# Antibody variants against a DUF6171 family protein

The surface this antibody Fv covers, on a DUF6171 family protein from Eubacteriales, runs from the side of a helix, across a cysteine- and glycine-containing loop, to a stretch of proline and lysine near the C-terminus. All structures and binding effects described here are computed, and none has been measured.

Target sequence: MKYICKRCMVFQEDEAELLPKIQSYIDTLDNSIKVHETIYQERLQHCENCSDLINGICKHCGCFVLVRAIKRKLHCPHPKLPKW

Starting antibody: VH: DVQLQESGPSLVKPSQTLSLTCSVTGDLIFLQSWSWIRKFPGNRLEYMGFVDPLGDPSYNPSLKSRISITRDTSKNQYYLDLNSVTTEDTATYYCANHQGQYWGQGTLVTVSA VL: DIVLTQSPATLSVTPGNSVSLSCRASQSVDVFLHWYQQKSHESPRLLIKYTSRLMSGIPSRFSGSGSGTDFTLSINSVETEDFGMYFCQQSYTDHRTFGGGTKLEIK

Predicted starting complex, target first:
Amino acid sequence: MKYICKRCMVFQEDEAELLPKIQSYIDTLDNSIKVHETIYQERLQHCENCSDLINGICKHCGCFVLVRAIKRKLHCPHPKLPKW
Amino acid sequence: DVQLQESGPSLVKPSQTLSLTCSVTGDLIFLQSWSWIRKFPGNRLEYMGFVDPLGDPSYNPSLKSRISITRDTSKNQYYLDLNSVTTEDTATYYCANHQGQYWGQGTLVTVSA
Amino acid sequence: DIVLTQSPATLSVTPGNSVSLSCRASQSVDVFLHWYQQKSHESPRLLIKYTSRLMSGIPSRFSGSGSGTDFTLSINSVETEDFGMYFCQQSYTDHRTFGGGTKLEIK
Repeated sequence: MKYICKRCMVFQEDEAELLPKIQSYIDTLDNSIKVHETIYQERLQHCENCSDLINGICKHCGCFVLVRAIKRKLHCPHPKLPKW
Repeated sequence: DVQLQESGPSLVKPSQTLSLTCSVTGDLIFLQSWSWIRKFPGNRLEYMGFVDPLGDPSYNPSLKSRISITRDTSKNQYYLDLNSVTTEDTATYYCANHQGQYWGQGTLVTVSA
Repeated sequence: DIVLTQSPATLSVTPGNSVSLSCRASQSVDVFLHWYQQKSHESPRLLIKYTSRLMSGIPSRFSGSGSGTDFTLSINSVETEDFGMYFCQQSYTDHRTFGGGTKLEIK
């Protein structure tokens, strides 16, 4: 999958395979629980511009945004001004 | 359904290390942050710390010198080690996801000679 | 540490009446204040997240309000299954803290 949000990517020298593990998990999800690709990239673009995103993890949910943003029933975890 | 189960000894002697395991089913632990909380006699809750999706821990400052929270993503487990315990560490220990949605049933650990 | 002070320590109520539980923070926690219920021999149950967001599966008789340092959990028409301990918890800092709890008991 091609991601337009570079800050959503996880970079660790000793965890070189972390992004493939995340993608493999996403690929196992039922399509019925995933948002459409265009919505996914739009959600991730909001995270690209968010100061609460650190190393691909949103401080508000403590999870990878690559995983959270694909799930249809979830929304941006910001408590006051959710971006998506 | 996500389920958490604490395991470990129910009795630990003073000065020893208390070691607990949280086994997680229904989700992969590398996907989010996971916490340890304890409840003392008298119904006081204390947040002990968490481990994030990168394996990096964050600890209660009062415990920082003797606590370790780690994980093994291949076993889908995360762990609590508390060194140099005293009788004041007697509590029911809970594992939970960081958002507080899922909790284990809790395990009572008694520290006594 | 952010200290959360809950009052009253014990609240006796007849089922059907409404109650309010107070949580006061030693400094502002913005909206990062959450409420848990814990019944005897059970694990804590998250009722309300971020001051006023009712968790899925929690009865609508529960509600939360406040901001900054003063927060309230309200229970409209208390039912017998509502008796137990109630804790507030802040997540404004990474070092999360709990209040001392309020025991809700039958009058």

Numbering is sequential along each chain. Antibody residues are marked VH or VL, and unmarked residues belong to the target. Each variant is built from and compared with the parent, the best design up to that point.

## VH F30D/P53G

What happens with aspartate at VH 30 in CDR-H1 and glycine at VH 53 in CDR-H2?

Predicted affinity decreases. In the parent, VH F30 lies against K21, and VH P53 against I57, G62 and F64. The variant cannot be placed reliably, so its contacts are unknown. Both replacements remove nonpolar surface, and glycine also loosens the backbone, but either could be responsible.

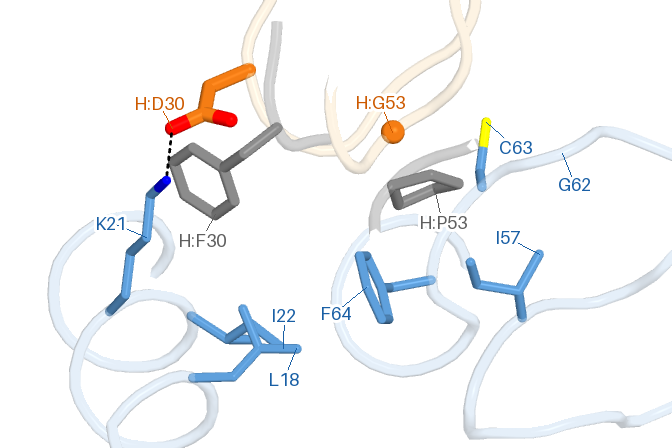
VH F30D/P53G near K21, I57, G62 and F64, with old side chains in gray, new ones in orange and target residues in blue. Dashes in these pictures mark polar contacts in a single prediction; the discussion ignores those that don't recur across predictions.

## VL R53F

How does phenylalanine compare with arginine at VL 53 in CDR-L2?

Predicted affinity is essentially unchanged, and the parent stays. VL R53 donates a hydrogen bond to the backbone of P79, whereas phenylalanine only grazes that residue. The bond appears dispensable, at least with a ring in its place.

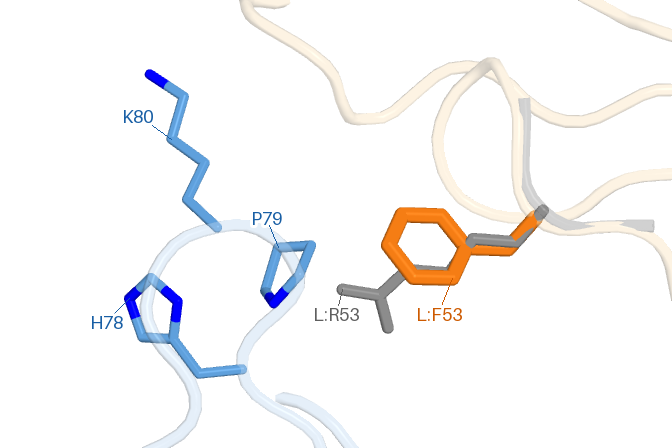
VL R53F beside H78, P79 and K80.

## VH L54V and VL V31I

What follows from valine at VH 54 in CDR-H2 and isoleucine at VL 31 in CDR-L1?

The variant performs about as well as the parent in silico and is not carried forward. The shorter VH V54 keeps I57 and F64 but no longer reaches Q12 or N55. VL I31 touches P79 and K80 just as valine does, and VH Q99 gains a hydrogen bond to the H60 backbone. These changes may offset one another, or each may matter little.

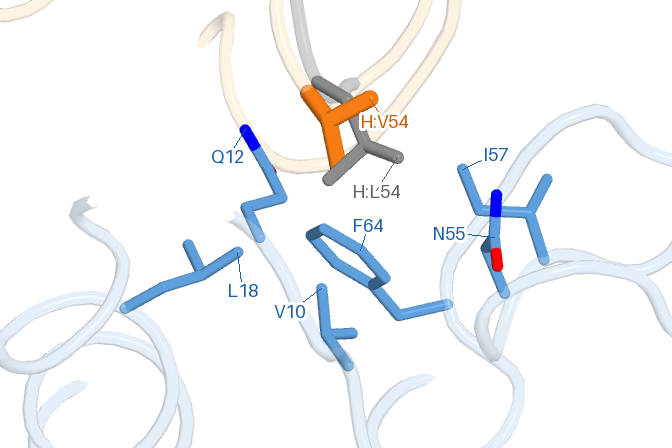
VH L54V among Q12, N55, I57 and F64.

## VH S33G and VL D30L

How does the antibody fare with glycine at VH 33 in CDR-H1 and leucine at VL 30 in CDR-L1?

It is expected to be a much weaker binder. In the parent, VH S33 hydrogen-bonds to the G62 backbone through both its main chain and its side chain, while VL D30 forms a salt bridge with K80. Glycine lacks the hydroxyl and leucine the charge. No dependable pose emerges, and the two effects cannot be separated.

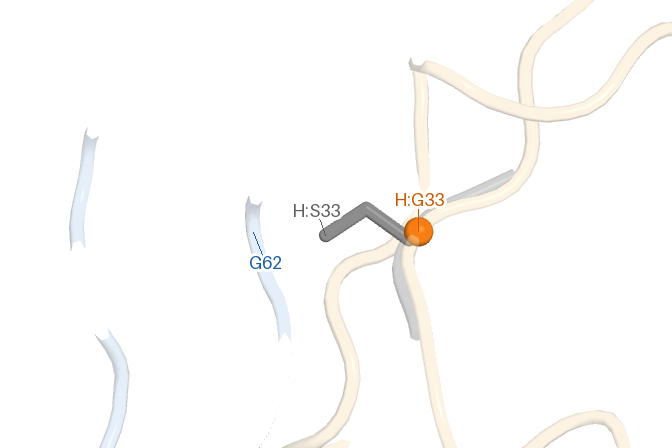
VH S33G beside G62, with the variant laid onto the parent's pose.

## VH F30L and VL F32Y

What if the phenylalanines at VH 30 and VL 32, in CDR-L1, become leucine and tyrosine?

The modelled interaction gets weaker. The parent's rings rest against K21 on the VH side and against H60 and P79 on the VL side. Leucine gives up a flat face and tyrosine adds a hydroxyl. With the variant's position uncertain, contacts cannot show which change matters.

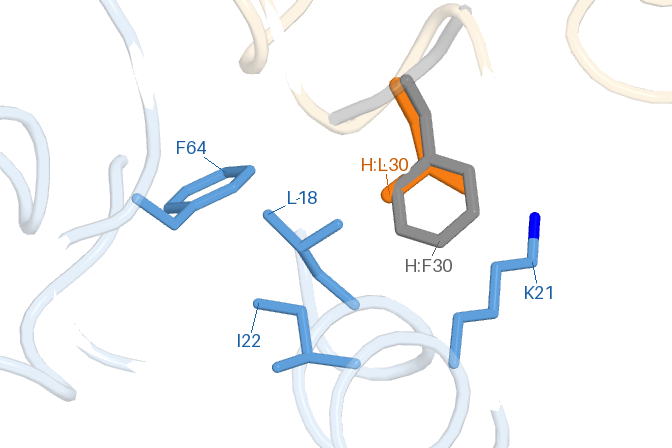
VH F30L near L18, K21, I22 and F64.

## VH F30L and VL F32L

And if both of those phenylalanines become leucine?

This variant also underperforms in silico, with no well-defined binding mode. Leucine stays hydrophobic but may fit less well than a ring against K21, or against H60 and P79. Since this variant and the previous one share VH F30L, neither isolates the role of VL 32.

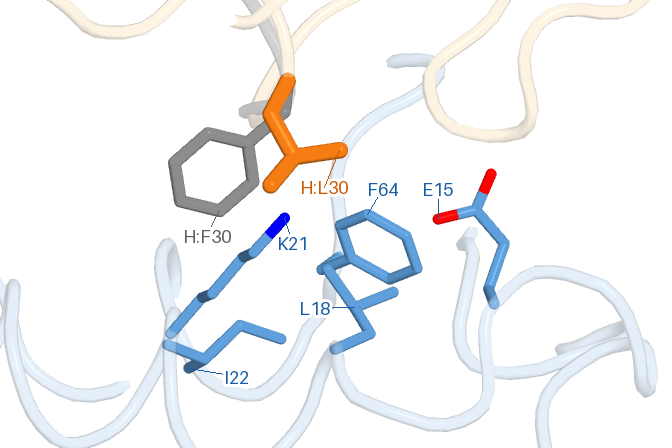
VH F30L near E15, L18, K21, I22 and F64.

## VL F32P

What does proline alone do at VL 32?

It is expected to reduce affinity, and this time the effect belongs to one position. The model offers no trustworthy pose. Proline removes the ring that meets H60 and P79 and constrains the CDR-L1 backbone, either of which could explain the decline.

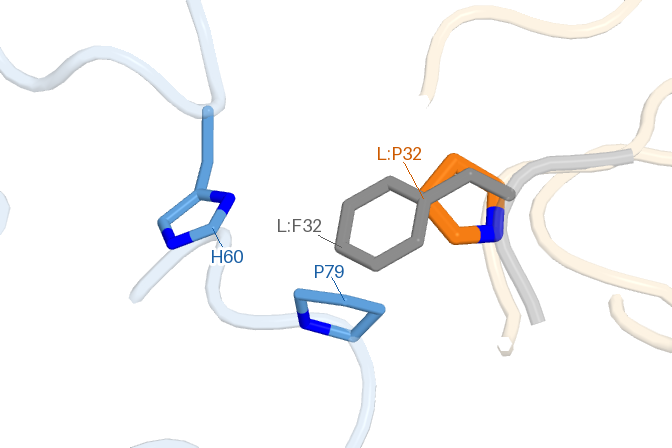
VL F32P beside H60 and P79, with the variant laid onto the parent's pose.

## VL D30G/R53F

What comes of pairing glycine at VL 30 with phenylalanine at VL 53?

Predicted affinity decreases sharply, and the variant has no settled pose. Because VL R53F alone is neutral, VL D30G is the likelier cause. It removes the carboxylate that pairs with K80, although added loop flexibility may also contribute.

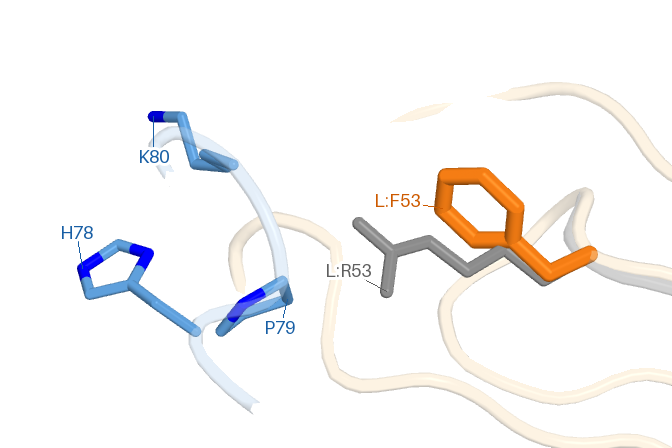
VL R53F near H78, P79 and K80, with the variant laid onto the parent's pose.

## VH L31M and VL Y50K

How do methionine at VH 31 in CDR-H1 and lysine at VL 50 in CDR-L2 affect the design?

The modelled interaction gets much weaker. In the parent, VH L31 nestles against Y25 and V67, while VL Y50 touches P79 and hydrogen-bonds to the H60 backbone. Lysine trades that ring for a positive charge near a lysine-rich stretch, a plausible mismatch. The variant's pose is unresolved, however, and methionine may share the responsibility.

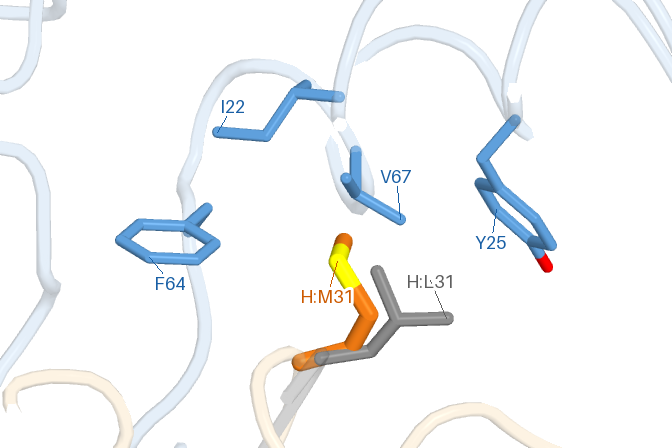
VH L31M near I22, Y25, F64 and V67, with the variant laid onto the parent's pose.

## VH H98Y

What does tyrosine do in place of histidine at VH 98 in CDR-H3?

Predicted affinity increases greatly, and this variant becomes the parent. The histidine has no steady contact with the target. Tyrosine lies against C61 and G62 and hydrogen-bonds to the K59 backbone, while VH S33 now also fits closely against G62. Glycine leaves the loop's main chain accessible, which probably suits a longer, flat side chain with a polar tip.

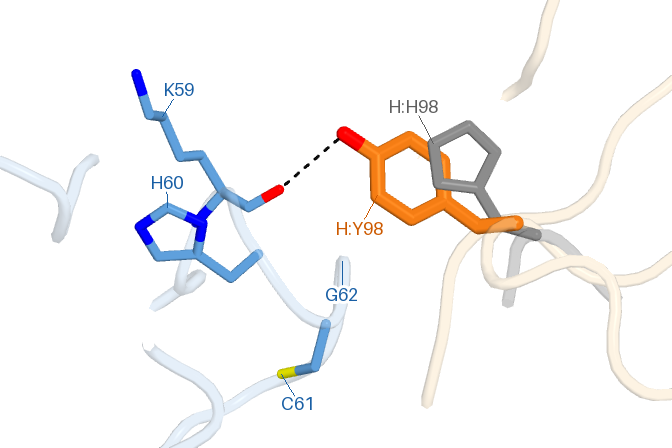
VH H98Y beside K59, H60, C61 and G62.

## VH F30Q and VL D30S

What is the effect of glutamine at VH 30 with serine at VL 30?

The pair is expected to reduce affinity greatly. It removes the ring next to K21 and the charge facing K80, and leaves the binding mode in doubt. Every variant lacking VL D30 has fallen steeply, which suggests that the salt bridge matters, though each carries a second replacement.

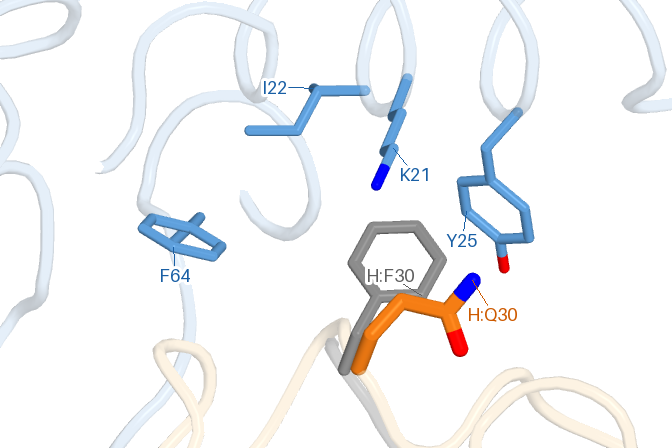
VH F30Q near K21, I22, Y25 and F64.

## VH Q99E

How does glutamate compare with glutamine at VH 99 in CDR-H3?

The modelled interaction stays about as strong, so glutamine is retained. Glutamate keeps the contact with C61 and adds a salt bridge to R68. The cost of drawing charged groups out of water may cancel what the pairing gains.

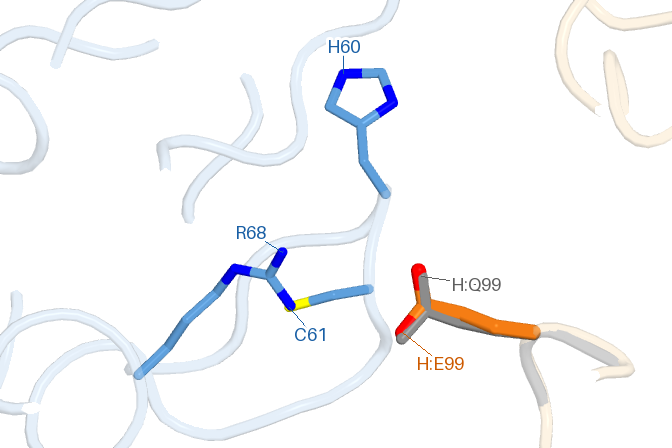
VH Q99E beside H60, C61 and R68.

## VH D52Y

What happens when VH 52 in CDR-H2 changes from aspartate to tyrosine?

The variant is expected to be a weaker binder. Aspartate sits against I57, but tyrosine finds no lasting contact. Other contacts go too: VH L31 with V67, VH P53 with G62, and VH L54 with N55. The bulky ring seems to disturb how the neighbouring loops sit on the target.

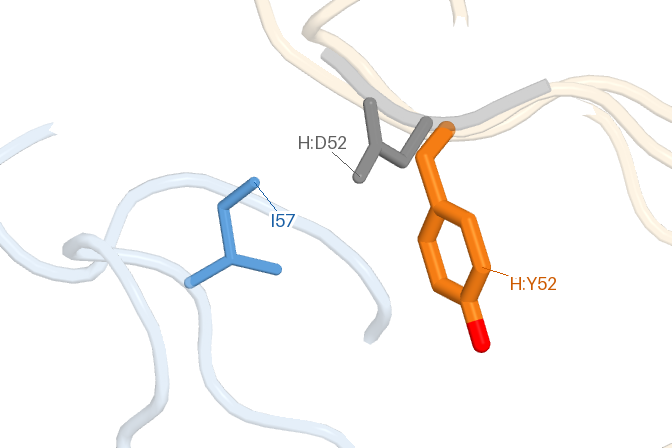
VH D52Y beside I57.

## VL Y50M/R53M

How does CDR-L2 fare with methionine at both VL 50 and VL 53?

It leaves the variant underperforming in silico. In the current parent, VL Y50 simply rests against P79, and methionine keeps that contact. VL M53 loses arginine's hydrogen bond to the P79 backbone. Since VL R53F gives up that bond without a predicted cost, the missing tyrosine ring may matter more, but the pair does not settle this.

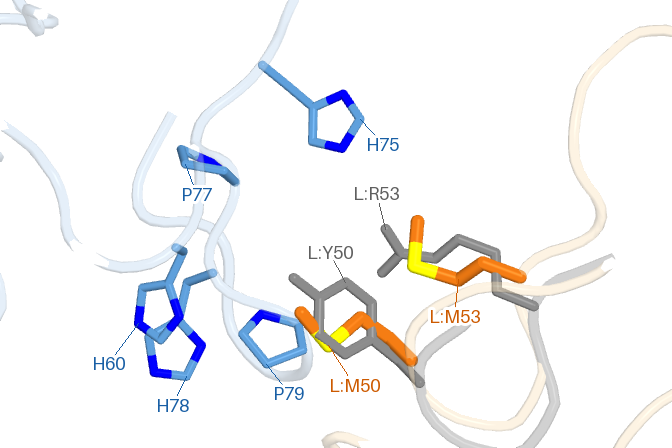
VL Y50M/R53M near H60, P77, H78 and P79.

## VH Q99R

What does arginine do at VH 99?

Predicted affinity decreases. Arginine keeps the C61 contact and adds a hydrogen bond to the H60 backbone, but brings its positive charge close to R68. Repulsion probably outweighs the new bond, consistent with neutral glutamine and negative glutamate both being tolerated here.

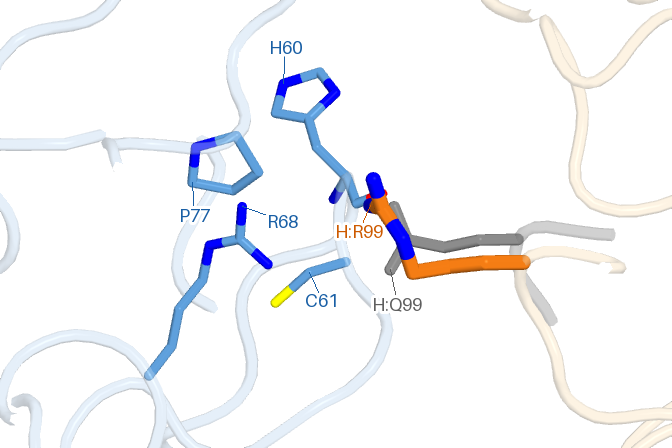
VH Q99R near H60, C61, R68 and P77.

## VH Q32E and VL F32K

What results from glutamate at VH 32 in CDR-H1 and lysine at VL 32?

The modelled interaction gets weaker. VH E32 touches C63 as glutamine does. VL K32 still reaches P79, but loses the H60 contact and sits near the like-charged K59. The contacts point toward the lysine, though a cost from glutamate cannot be excluded.

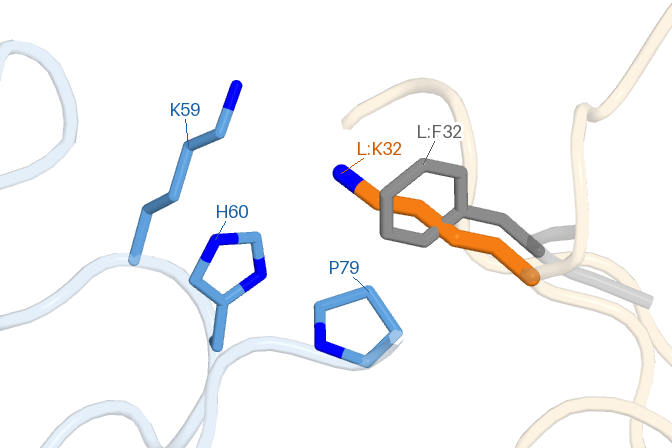
VL F32K beside K59, H60 and P79.

## VH L31F/L54Q

What if the leucines at VH 31 and VH 54 become phenylalanine and glutamine?

The variant outperforms the parent in silico and takes its place. VH F31 keeps Y25 and V67 and adds F64, with which it also forms a main-chain hydrogen bond. VH Q54 stays against Q12, I57 and F64, reaches F11, and hydrogen-bonds to the backbones of Q12 and N55. Nearby, VH D27 gains a hydrogen bond to Y25, VH F30 meets Y25, and VH P53 meets C63.

The larger ring plausibly fills the hydrophobic patch better, while the amide satisfies backbone groups that leucine cannot. Neither replacement is tested alone, so they share the credit.

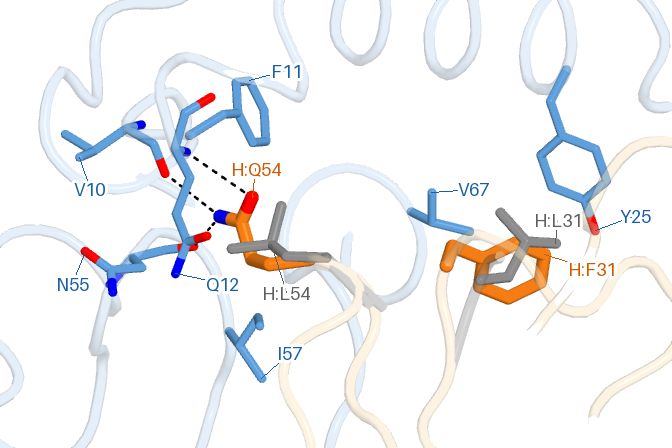
VH L31F/L54Q among F11, Q12, Y25, N55, I57 and V67.

## VL F32W/Y50R

How does the design respond to tryptophan at VL 32 and arginine at VL 50?

It is expected to be a far weaker binder, and the parent stays. Both original rings contact P79, and VL F32 also meets H60. Tryptophan may crowd this spot, and arginine adds positive charge to a basic neighbourhood. Without a credible pose, both explanations remain tentative.

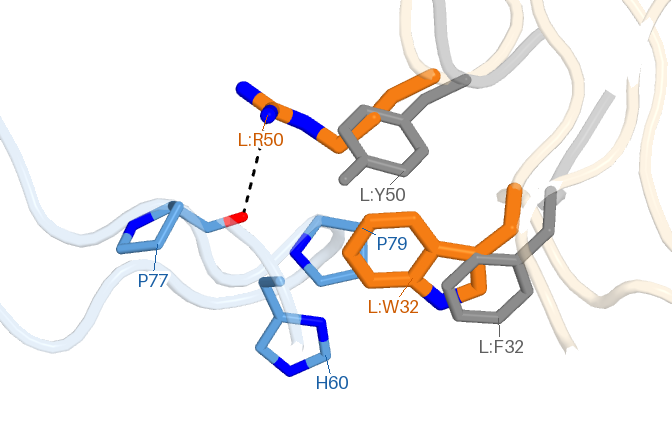
VL F32W/Y50R near H60, P77 and P79.

## The resulting design

The best design carries VH L31F/L54Q/H98Y with VL unchanged. Its interface is modelled with confidence, and it is expected to be a much stronger binder than the starting antibody.

Final sequence: VH: DVQLQESGPSLVKPSQTLSLTCSVTGDLIFFQSWSWIRKFPGNRLEYMGFVDPQGDPSYNPSLKSRISITRDTSKNQYYLDLNSVTTEDTATYYCANYQGQYWGQGTLVTVSA VL: DIVLTQSPATLSVTPGNSVSLSCRASQSVDVFLHWYQQKSHESPRLLIKYTSRLMSGIPSRFSGSGSGTDFTLSINSVETEDFGMYFCQQSYTDHRTFGGGTKLEIK

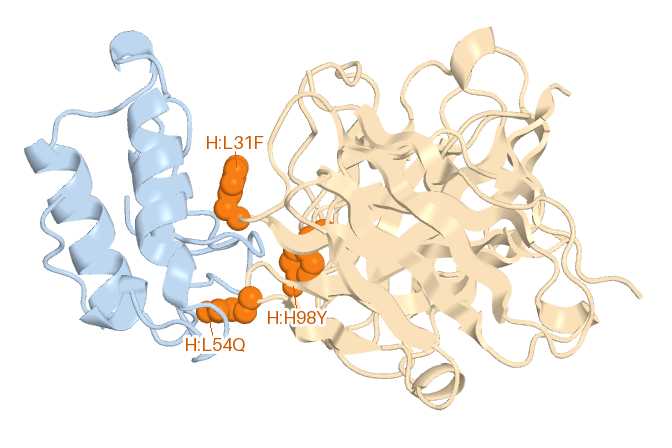
The final complex, with the target in pale blue, the antibody in pale orange and side chains that differ from the start as orange spheres.

## What this target wants from a binder

Along the K59 to F64 loop, the predictions favor close fit and hydrogen bonds to the backbone. Tyrosine at VH 98 is the clearest single gain, with VH S33 bonding to G62 beside it. On the patch around Y25, F64 and V67, they favor phenylalanines at VH 30 and VH 31, the latter together with glutamine at VH 54 reaching toward Q12 and N55. A compact VH D52 and the rigid VH P53 sit against I57.

Near the C-terminus, the predictions favor keeping the aromatic VL F32 and VL Y50 against P79 and the acidic VL D30 opposite K80, though most of this evidence comes from paired replacements. There is some freedom at VL 53, which accepts phenylalanine, and at VH 99, which accepts glutamate.

The modelled results argue against a bulky ring at VH 52, proline at VL 32, and positive charge at VH 99. Less directly, they also disfavor positive charge at VL 32 and VL 50, and the loss of VL D30.